The target is a response regulator receiver domain-containing protein from Arenibacter; the sequence shown may be one domain of it.

Target: MNFSIIDDDELYVFLIKKTLTKVAPIQFTNVFGNGLDAYNFIKENRENQDLLPDVLLLDLNMPIMDGWEFLEAYTKLKPTICKPIAIYICSSSISPDDVIAAENHIEVTDYIVKPLSKEKINQLLKTFNLSTPPKNSSL

Starting binder, a 74-residue minibinder and the first parent sequence: MSEEEEERRKEEIFDIVMRLMNRLRADDPKYEPAYYEIKAYYEDLDEKDFEELLRIVVRSLRKFGIKVDIAELQ

Co-folded model of the target and the binder:
Amino acid sequence: MNFSIIDDDELYVFLIKKTLTKVAPIQFTNVFGNGLDAYNFIKENRENQDLLPDVLLLDLNMPIMDGWEFLEAYTKLKPTICKPIAIYICSSSISPDDVIAAENHIEVTDYIVKPLSKEKINQLLKTFNLSTPPKNSSL
Amino acid sequence: MSEEEEERRKEEIFDIVMRLMNRLRADDPKYEPAYYEIKAYYEDLDEKDFEELLRIVVRSLRKFGIKVDIAELQ
């Protein structure tokens, strides 16, 4: 399963990548520091399933093109994209306006308040049938 | 390098990271959760992970104009 991150905060990117790679067989292929670079990458590769992410972790507060501006552009691009991309907003904002806007956005799968805890990561991975081995081995 | 030497170096780098993270979260409280997450991940991260984390934290402090004191890196 291929993950990409759109977030300009190197610290949170490091923490998220380390946490995710420890709990599941996940590949991080791309990290974008702004929405425009991510948008251009998806547009250029919209027909290449192997280069596109399966899951996109999207920050809201970024330079150049923020997370809401990215979502607006992405929504127009989506009909041309060859596979579904699950978009999770991952933000430090606890603003009810941001949460409500995310809940009402057709392209947003869920809103996650930073940091992305191990518990929240495990919940996300269960949605994609990716999980850590259980403590008690089972076949 | 022995396991004892690697663990000791890991502890030294970790201590520096935590001191600098304290500076970062004191200046911007949005880093409070990251401070505690790094502290909790001590056993999950190796020496090279803490070396990379140190570089990232130093860059983050400099982006906010926060001086990095050489004594804090020792």

No binding measurements lie behind this account: every structure and every effect described is a computed prediction.

The first variant carried Tyr31Leu + Ile38Leu, and its predicted binding was sharply reduced. Both positions lie on the binder's second helix. In the parent sequence, Tyr31 hydrogen-bonded to target Asp9 and packed against target Leu11 and Tyr12, while Ile38 packed on target Leu15. The variant gave no reliable predicted complex, so its new contacts cannot be read. Leucine cannot hydrogen-bond through its side chain, which probably cost the link to Asp9, but the share of each replacement is unknown. The parent sequence stayed in place.

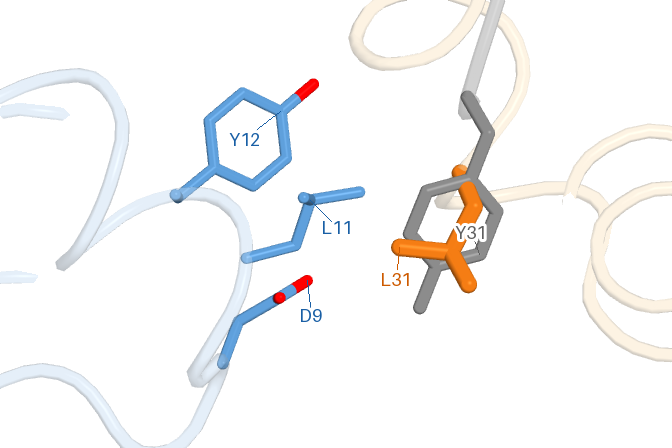
Tyr31Leu near target Asp9, Leu11 and Tyr12, with the old side chain in gray, the new one in orange and the target's residues in blue. Each close-up shows one of several predicted models, with close polar atoms joined by dashes; the text follows the consensus of the predictions, so the two can differ.

Ile38Lys + Asp44Glu, also on helix 2, was computed to be strongly unfavorable. Lys38 left Leu15 and rested on target Pro115 instead. Glu44 kept what Asp44 had, a hydrogen bond from its backbone to target Lys22 and packing on that residue, and added a salt bridge with target Lys118. The binder also shifted: Pro33 lost Pro115, Ala34 lost Tyr12, and Tyr41 exchanged Lys118 for Pro115. Because position 44 kept its contacts, the likelier weakness is a charged lysine replacing a greasy isoleucine beside Leu15, though the pair was not separated. The parent sequence was unchanged.

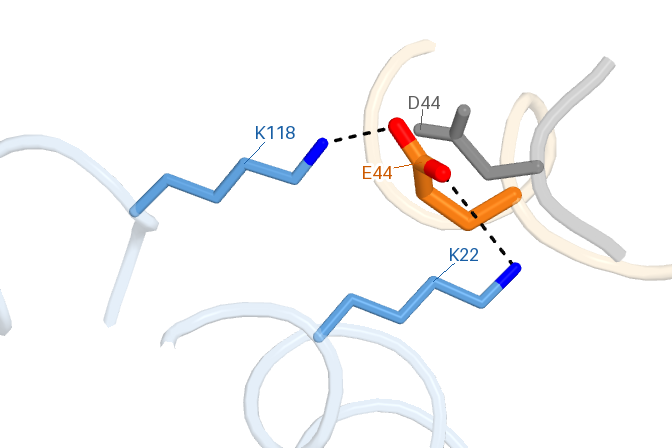
Asp44Glu near target Lys22 and Lys118.

Leu45Glu + Val57Tyr was predicted to bind far worse than the same parent. Leu45, in the loop after helix 2, had packed along target Lys18; Val57, on helix 3, had only grazed Leu11. No dependable pose was predicted for the variant. A glutamate near Lys18 might have been expected to attract it, so the contacts do not explain the loss, nor do they show which replacement mattered more. Neither was kept.

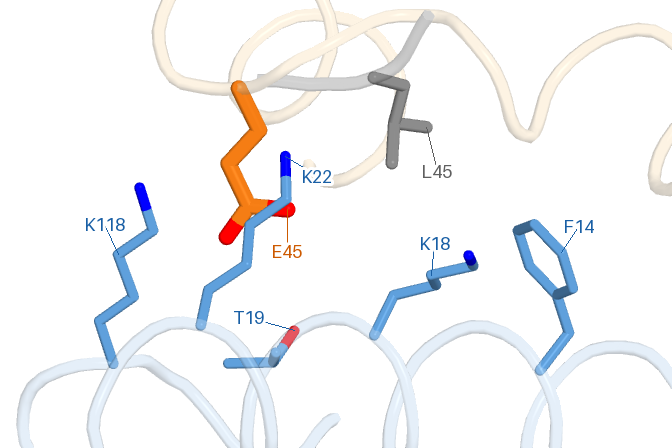
Leu45Glu, laid onto the parent's pose, near target Phe14, Lys18, Thr19, Lys22 and Lys118.

With Glu37Ile + Ile38Arg, predicted affinity decreased, plainly but less drastically. Glu37 had lain at the fringe of target Leu15, Thr19, Pro115 and Leu116; Ile37 packed on Leu15. Arg38, however, held no steady contact where Ile38 had covered Leu15. The binder moved, and Tyr36 gained Tyr12 and Pro115 while the side chain of Tyr41 hydrogen-bonded to the backbone of Leu116. In exchange, Tyr31 lost Leu11, Pro33 lost Pro115 and Ala34 lost Tyr12. One hydrophobic side chain was in effect traded for another at Leu15, and the cost may lie in the contacts lost around it. The parent sequence remained.

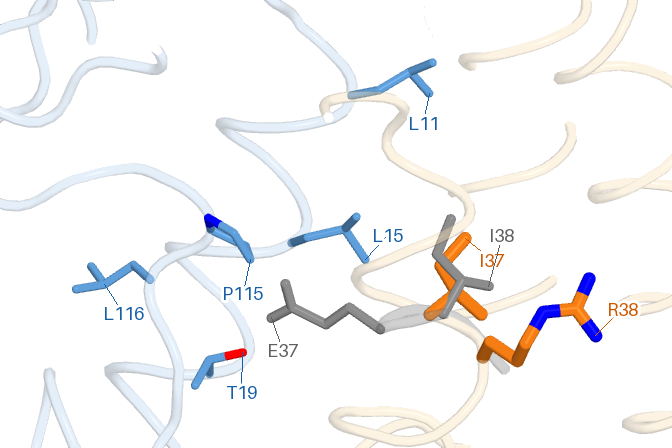
Glu37Ile and Ile38Arg near target Leu11, Leu15, Thr19, Pro115 and Leu116.

Tyr31Ile + Lys63Asn was predicted to weaken binding, again by a plain margin. Ile31 still packed on Leu11 but gave up the hydrogen bond to Asp9 and the packing on Tyr12. Position 63, on helix 3, had no steady target contact before or after. Elsewhere, Pro33 packed on target Lys114, and Glu37 packed on Pro115 and hydrogen-bonded through its side chain to the backbone of Leu116, while Asp44 stopped packing on Lys22. The likeliest reason is that isoleucine offers neither tyrosine's hydroxyl nor its aromatic ring. The replacements were not carried forward.

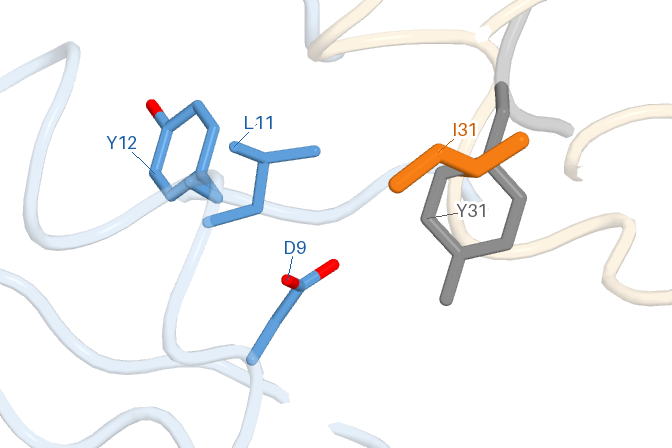
Tyr31Ile near target Asp9, Leu11 and Tyr12.

Ala40Glu, a single replacement on helix 2, improved predicted binding and was carried into a new parent sequence. Neither Ala40 nor Glu40 held a steady contact with the target. The changes appeared at neighboring positions: Lys30 formed a salt bridge with Asp9, Tyr31 packed on Asp9 as well, and Glu37 hydrogen-bonded to Thr19. The contacts do not say how residue 40 brought this about; a general attraction between its negative charge and the target's nearby lysines is possible.

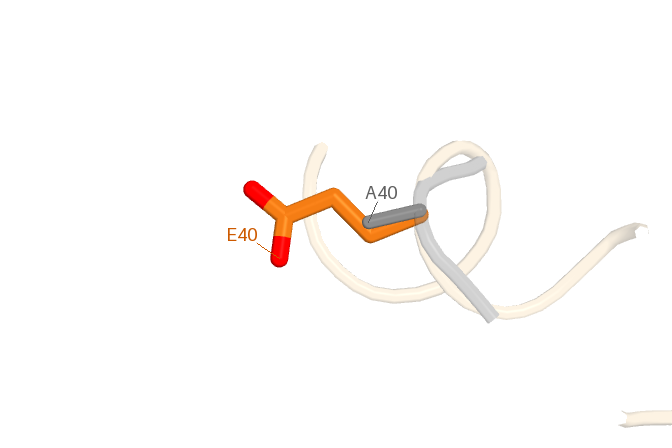
Ala40Glu, with no target residue close enough to be drawn.

Arg9Glu + Tyr41Leu + Ile56Val was then tried on that parent, and predicted affinity increased, so all three replacements were kept. Position 9, on helix 1, touched nothing steadily in either version. Tyr41 had packed on Leu15 and Thr19 and hydrogen-bonded to Thr19; Leu41 merely brushed both. Val56, on helix 3, kept Glu10 and Leu11 but lost Phe14. Ile38 gained packing on Leu15, and Ala34 lost Leu11. On balance the listed contacts thinned, so they do not account for the gain, and no single replacement can be credited.

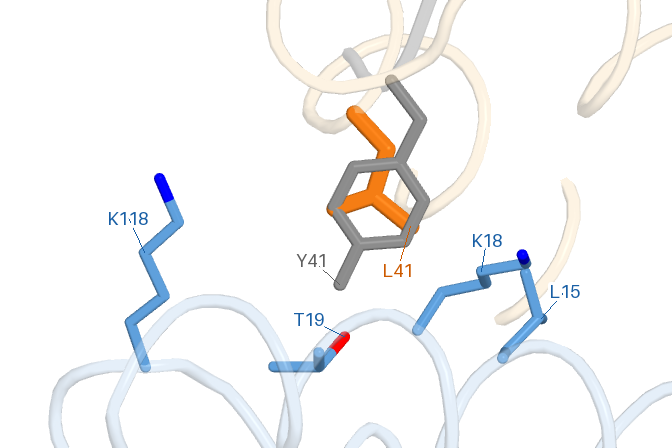
Tyr41Leu near target Leu15, Lys18, Thr19 and Lys118.

Against this new parent, Lys30Ile + Glu37Val + Glu52Leu was predicted to bind far worse. Lys30 had made a salt bridge with Asp9 and, through its backbone, a hydrogen bond to Tyr12. Glu37 had packed on Leu15 and Pro115 and hydrogen-bonded to Thr19, and Glu52, on helix 3, had packed on Phe14. The model settled on no trustworthy pose. Ile30 cannot pair with Asp9, nor can Val37 hydrogen-bond to Thr19 through its side chain, which may explain part of the loss. The parent sequence stood.

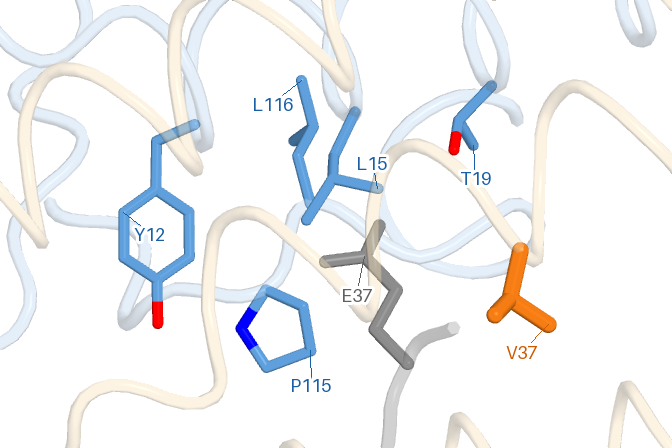
Glu37Val, laid onto the parent's pose, near target Tyr12, Leu15, Thr19, Pro115 and Leu116.

Glu37Val + Asp44Thr also reduced predicted binding severely. Asp44 had packed on Lys22, hydrogen-bonded to it through its backbone and formed a salt bridge with Lys118. Threonine has no charge to offer Lys118, and valine again removed the polar group facing Thr19. Those are plausible reasons, but the binding pose was not predicted with confidence and the two effects remain entangled. Both replacements were dropped.

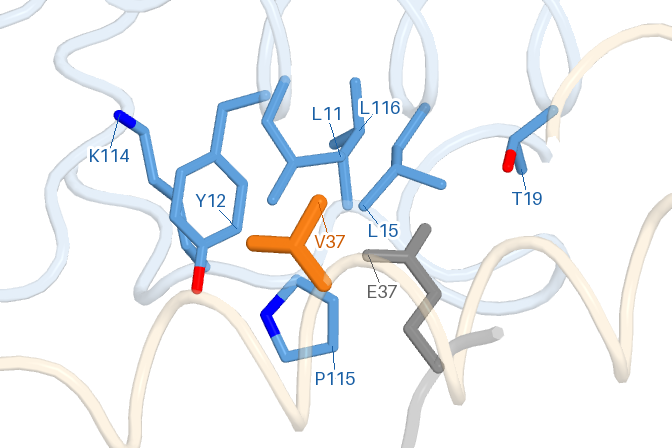
Glu37Val, laid onto the parent's pose, near target Leu11, Tyr12, Leu15, Thr19, Lys114, Pro115 and Leu116.

Lys30Thr + Pro33Thr + Glu52Ser was computed to be highly unfavorable. Thr30 lost both links of Lys30 and only skimmed target Ser92. Thr33 still packed on Pro115, as Pro33 had, whereas Ser52 scarcely reached Phe14. Two further hydrogen bonds vanished, from the backbone of Ala34 to Tyr12 and from Glu37 to Thr19. Losing the positive charge opposite Asp9 is a reasonable suspect, without being an isolated cause. The parent sequence did not change.

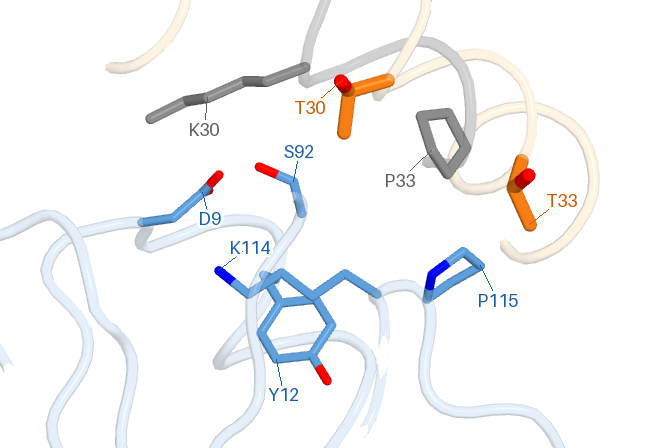
Lys30Thr and Pro33Thr near target Asp9, Tyr12, Ser92, Lys114 and Pro115.

Pro33Gly, tested alone, left predicted binding essentially unchanged. Pro33 had packed on Pro115; Gly33, with no side chain, made only slight contact with Tyr12 and Pro115. The proline's packing therefore seems to have contributed little in this setting. The replacement was not adopted at this point.

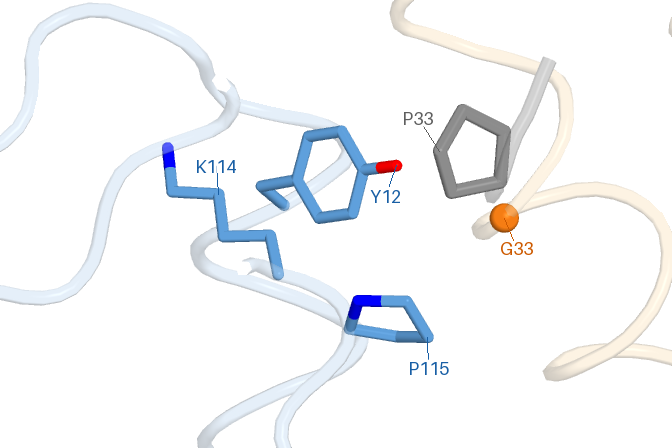
Pro33Gly near target Tyr12, Lys114 and Pro115.

Met21Lys, another single replacement, was predicted to weaken binding greatly. Met21, on helix 1, had packed on Leu11. No convincing complex was predicted with lysine there. A charged side chain is a poor partner for leucine, which probably explains the loss, and here no second replacement clouds the comparison. The parent kept its methionine.

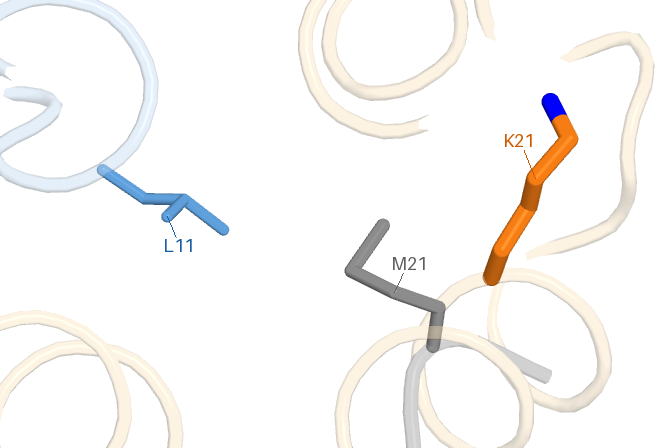
Met21Lys near target Leu11.

Pro33Gly + Glu37Asn improved predicted binding and became the parent sequence. Gly33 again made only slight contact with Tyr12 and Pro115. Asn37 kept the packing on Leu15 and Pro115 but gave up Glu37's hydrogen bond to Thr19. Nearby, Glu40 now packed on Lys118 and Leu41 on Thr19. Since Pro33Gly alone had made no difference to the same parent, the gain appears to depend on Asn37, though that replacement was not tested without Gly33. Asparagine is smaller and uncharged yet still polar, which may suit this mostly hydrophobic patch.

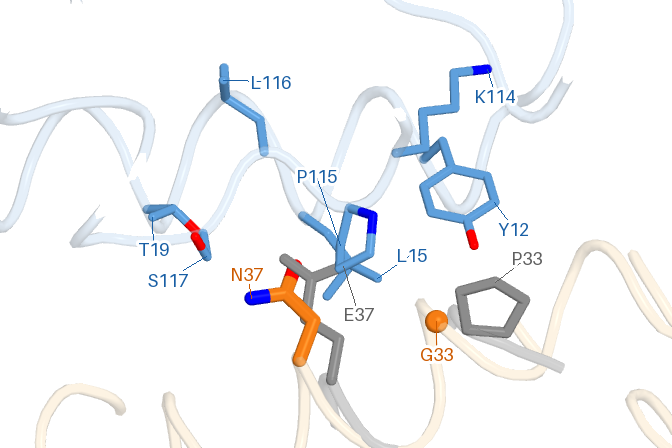
Glu37Asn and Pro33Gly near target Tyr12, Leu15, Thr19, Lys114, Pro115, Leu116 and Ser117.

Leu24Phe + Asn37Ile + Leu41Pro was predicted to bind much worse than the updated parent. Leu24, on helix 1, had only skirted Leu11, Asn37 had packed on Leu15 and Pro115, and Leu41 had packed on Thr19. No credible pose emerged. Proline tends to disrupt helices, so Pro41 in helix 2 is a likely contributor, but the three effects cannot be separated. The parent was retained.

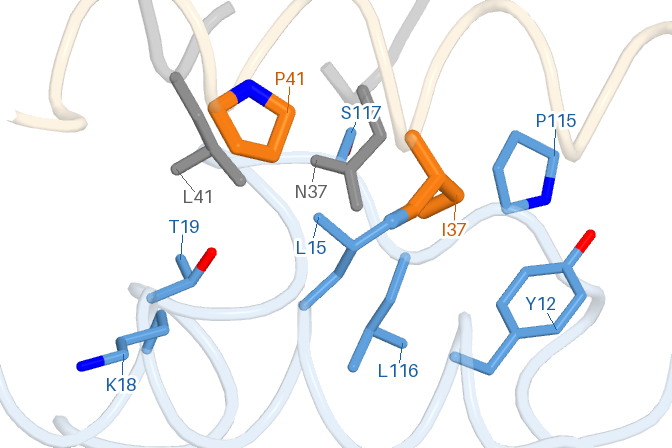
Asn37Ile and Leu41Pro near target Tyr12, Leu15, Lys18, Thr19, Pro115, Leu116 and Ser117.

Asp27Ala + Ala71Gly made practically no difference to predicted affinity. Position 27 is on helix 1 and position 71 in a loop, and neither touched the target steadily before or after, which fits the neutral result. The parent sequence carried on without them.

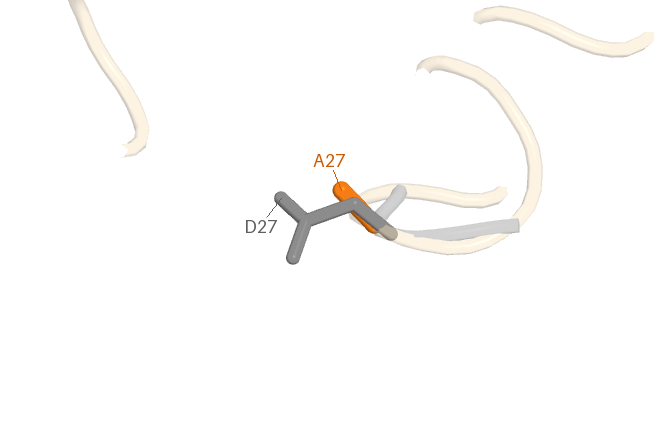
Asp27Ala, with no target residue close enough to be drawn.

Lys30Asn + Gly33Phe + Asp49Gln cut predicted binding heavily. Asn30 lost the salt bridge with Asp9 and the backbone hydrogen bond to Tyr12, keeping only faint contact with Tyr12, Ser92 and Lys114. Phe33 packed broadly, on Tyr12, Leu15, target Ile16 and Pro115. Gln49, on helix 3, lost Asp49's salt bridge with Lys18. Leu41 gained Lys18 and Leu45 gained Phe14, but Tyr31 lost Asp9 and Leu11, and the binder's Asp28 came close to Asp9, like charge facing like. Added aromatic packing evidently did not make up for the rest, perhaps because two charge pairs had gone. The variant was set aside.

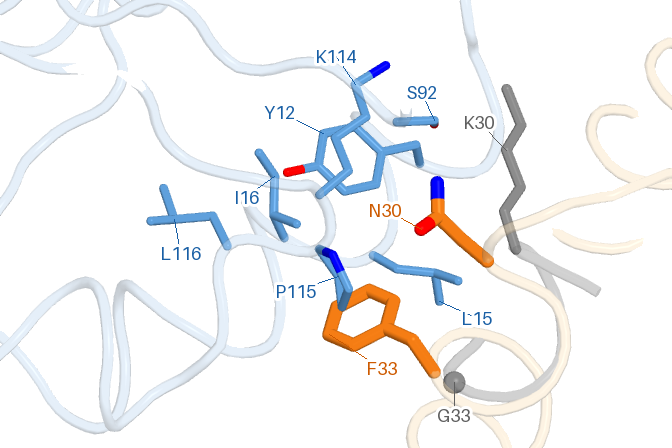
Lys30Asn and Gly33Phe, with the old binder laid onto the new pose, near target Tyr12, Leu15, Ile16, Ser92, Lys114, Pro115 and Leu116.

The best design overall was the Pro33Gly + Glu37Asn variant, which also carried Arg9Glu, Ala40Glu, Tyr41Leu and Ile56Val. It was predicted to bind far better than the starting binder.

Best design: MSEEEEEREKEEIFDIVMRLMNRLRADDPKYEGAYYNIKELYEDLDEKDFEELLRVVVRSLRKFGIKVDIAELQ

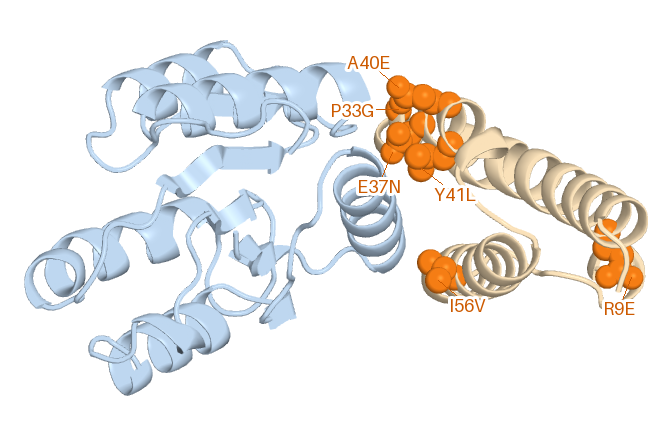
The whole final complex, with the target in pale blue, the binder in pale orange and the side chains that differ from the start shown as orange spheres.

For this target, the predictions favor a binder whose second helix joins charged and hydrophobic contacts. Position 30 wants a lysine facing Asp9: isoleucine, threonine and asparagine all appeared in much weaker variants, though always in company. Position 31 wants tyrosine, which reaches Asp9 while covering Leu11 and Tyr12; leucine and isoleucine fared worse, again beside other replacements. Isoleucine at 38 suits Leu15, and lysine and arginine there accompanied losses, as did even leucine. Met21 gives the clearest warning, since lysine alone in its place was strongly unfavorable against Leu11.

Position 37 favors a polar side chain, with asparagine the best seen; valine and isoleucine occurred only in weaker combinations. Glutamate at 40 helped on its own. Acidic residues at 44 and 49 match Lys118 and Lys18, and the variants that neutralized them did poorly, though never through that change alone. Position 33 tolerated glycine, and a large aromatic there did not rescue its variant. Leucine at 41 and valine at 56 were acceptable within an improved combination, while proline at 41 is best avoided. Leu53 on Phe14 and Arg59 paired with Glu10 belong to the final interface too, but neither was varied, so their importance remains untested.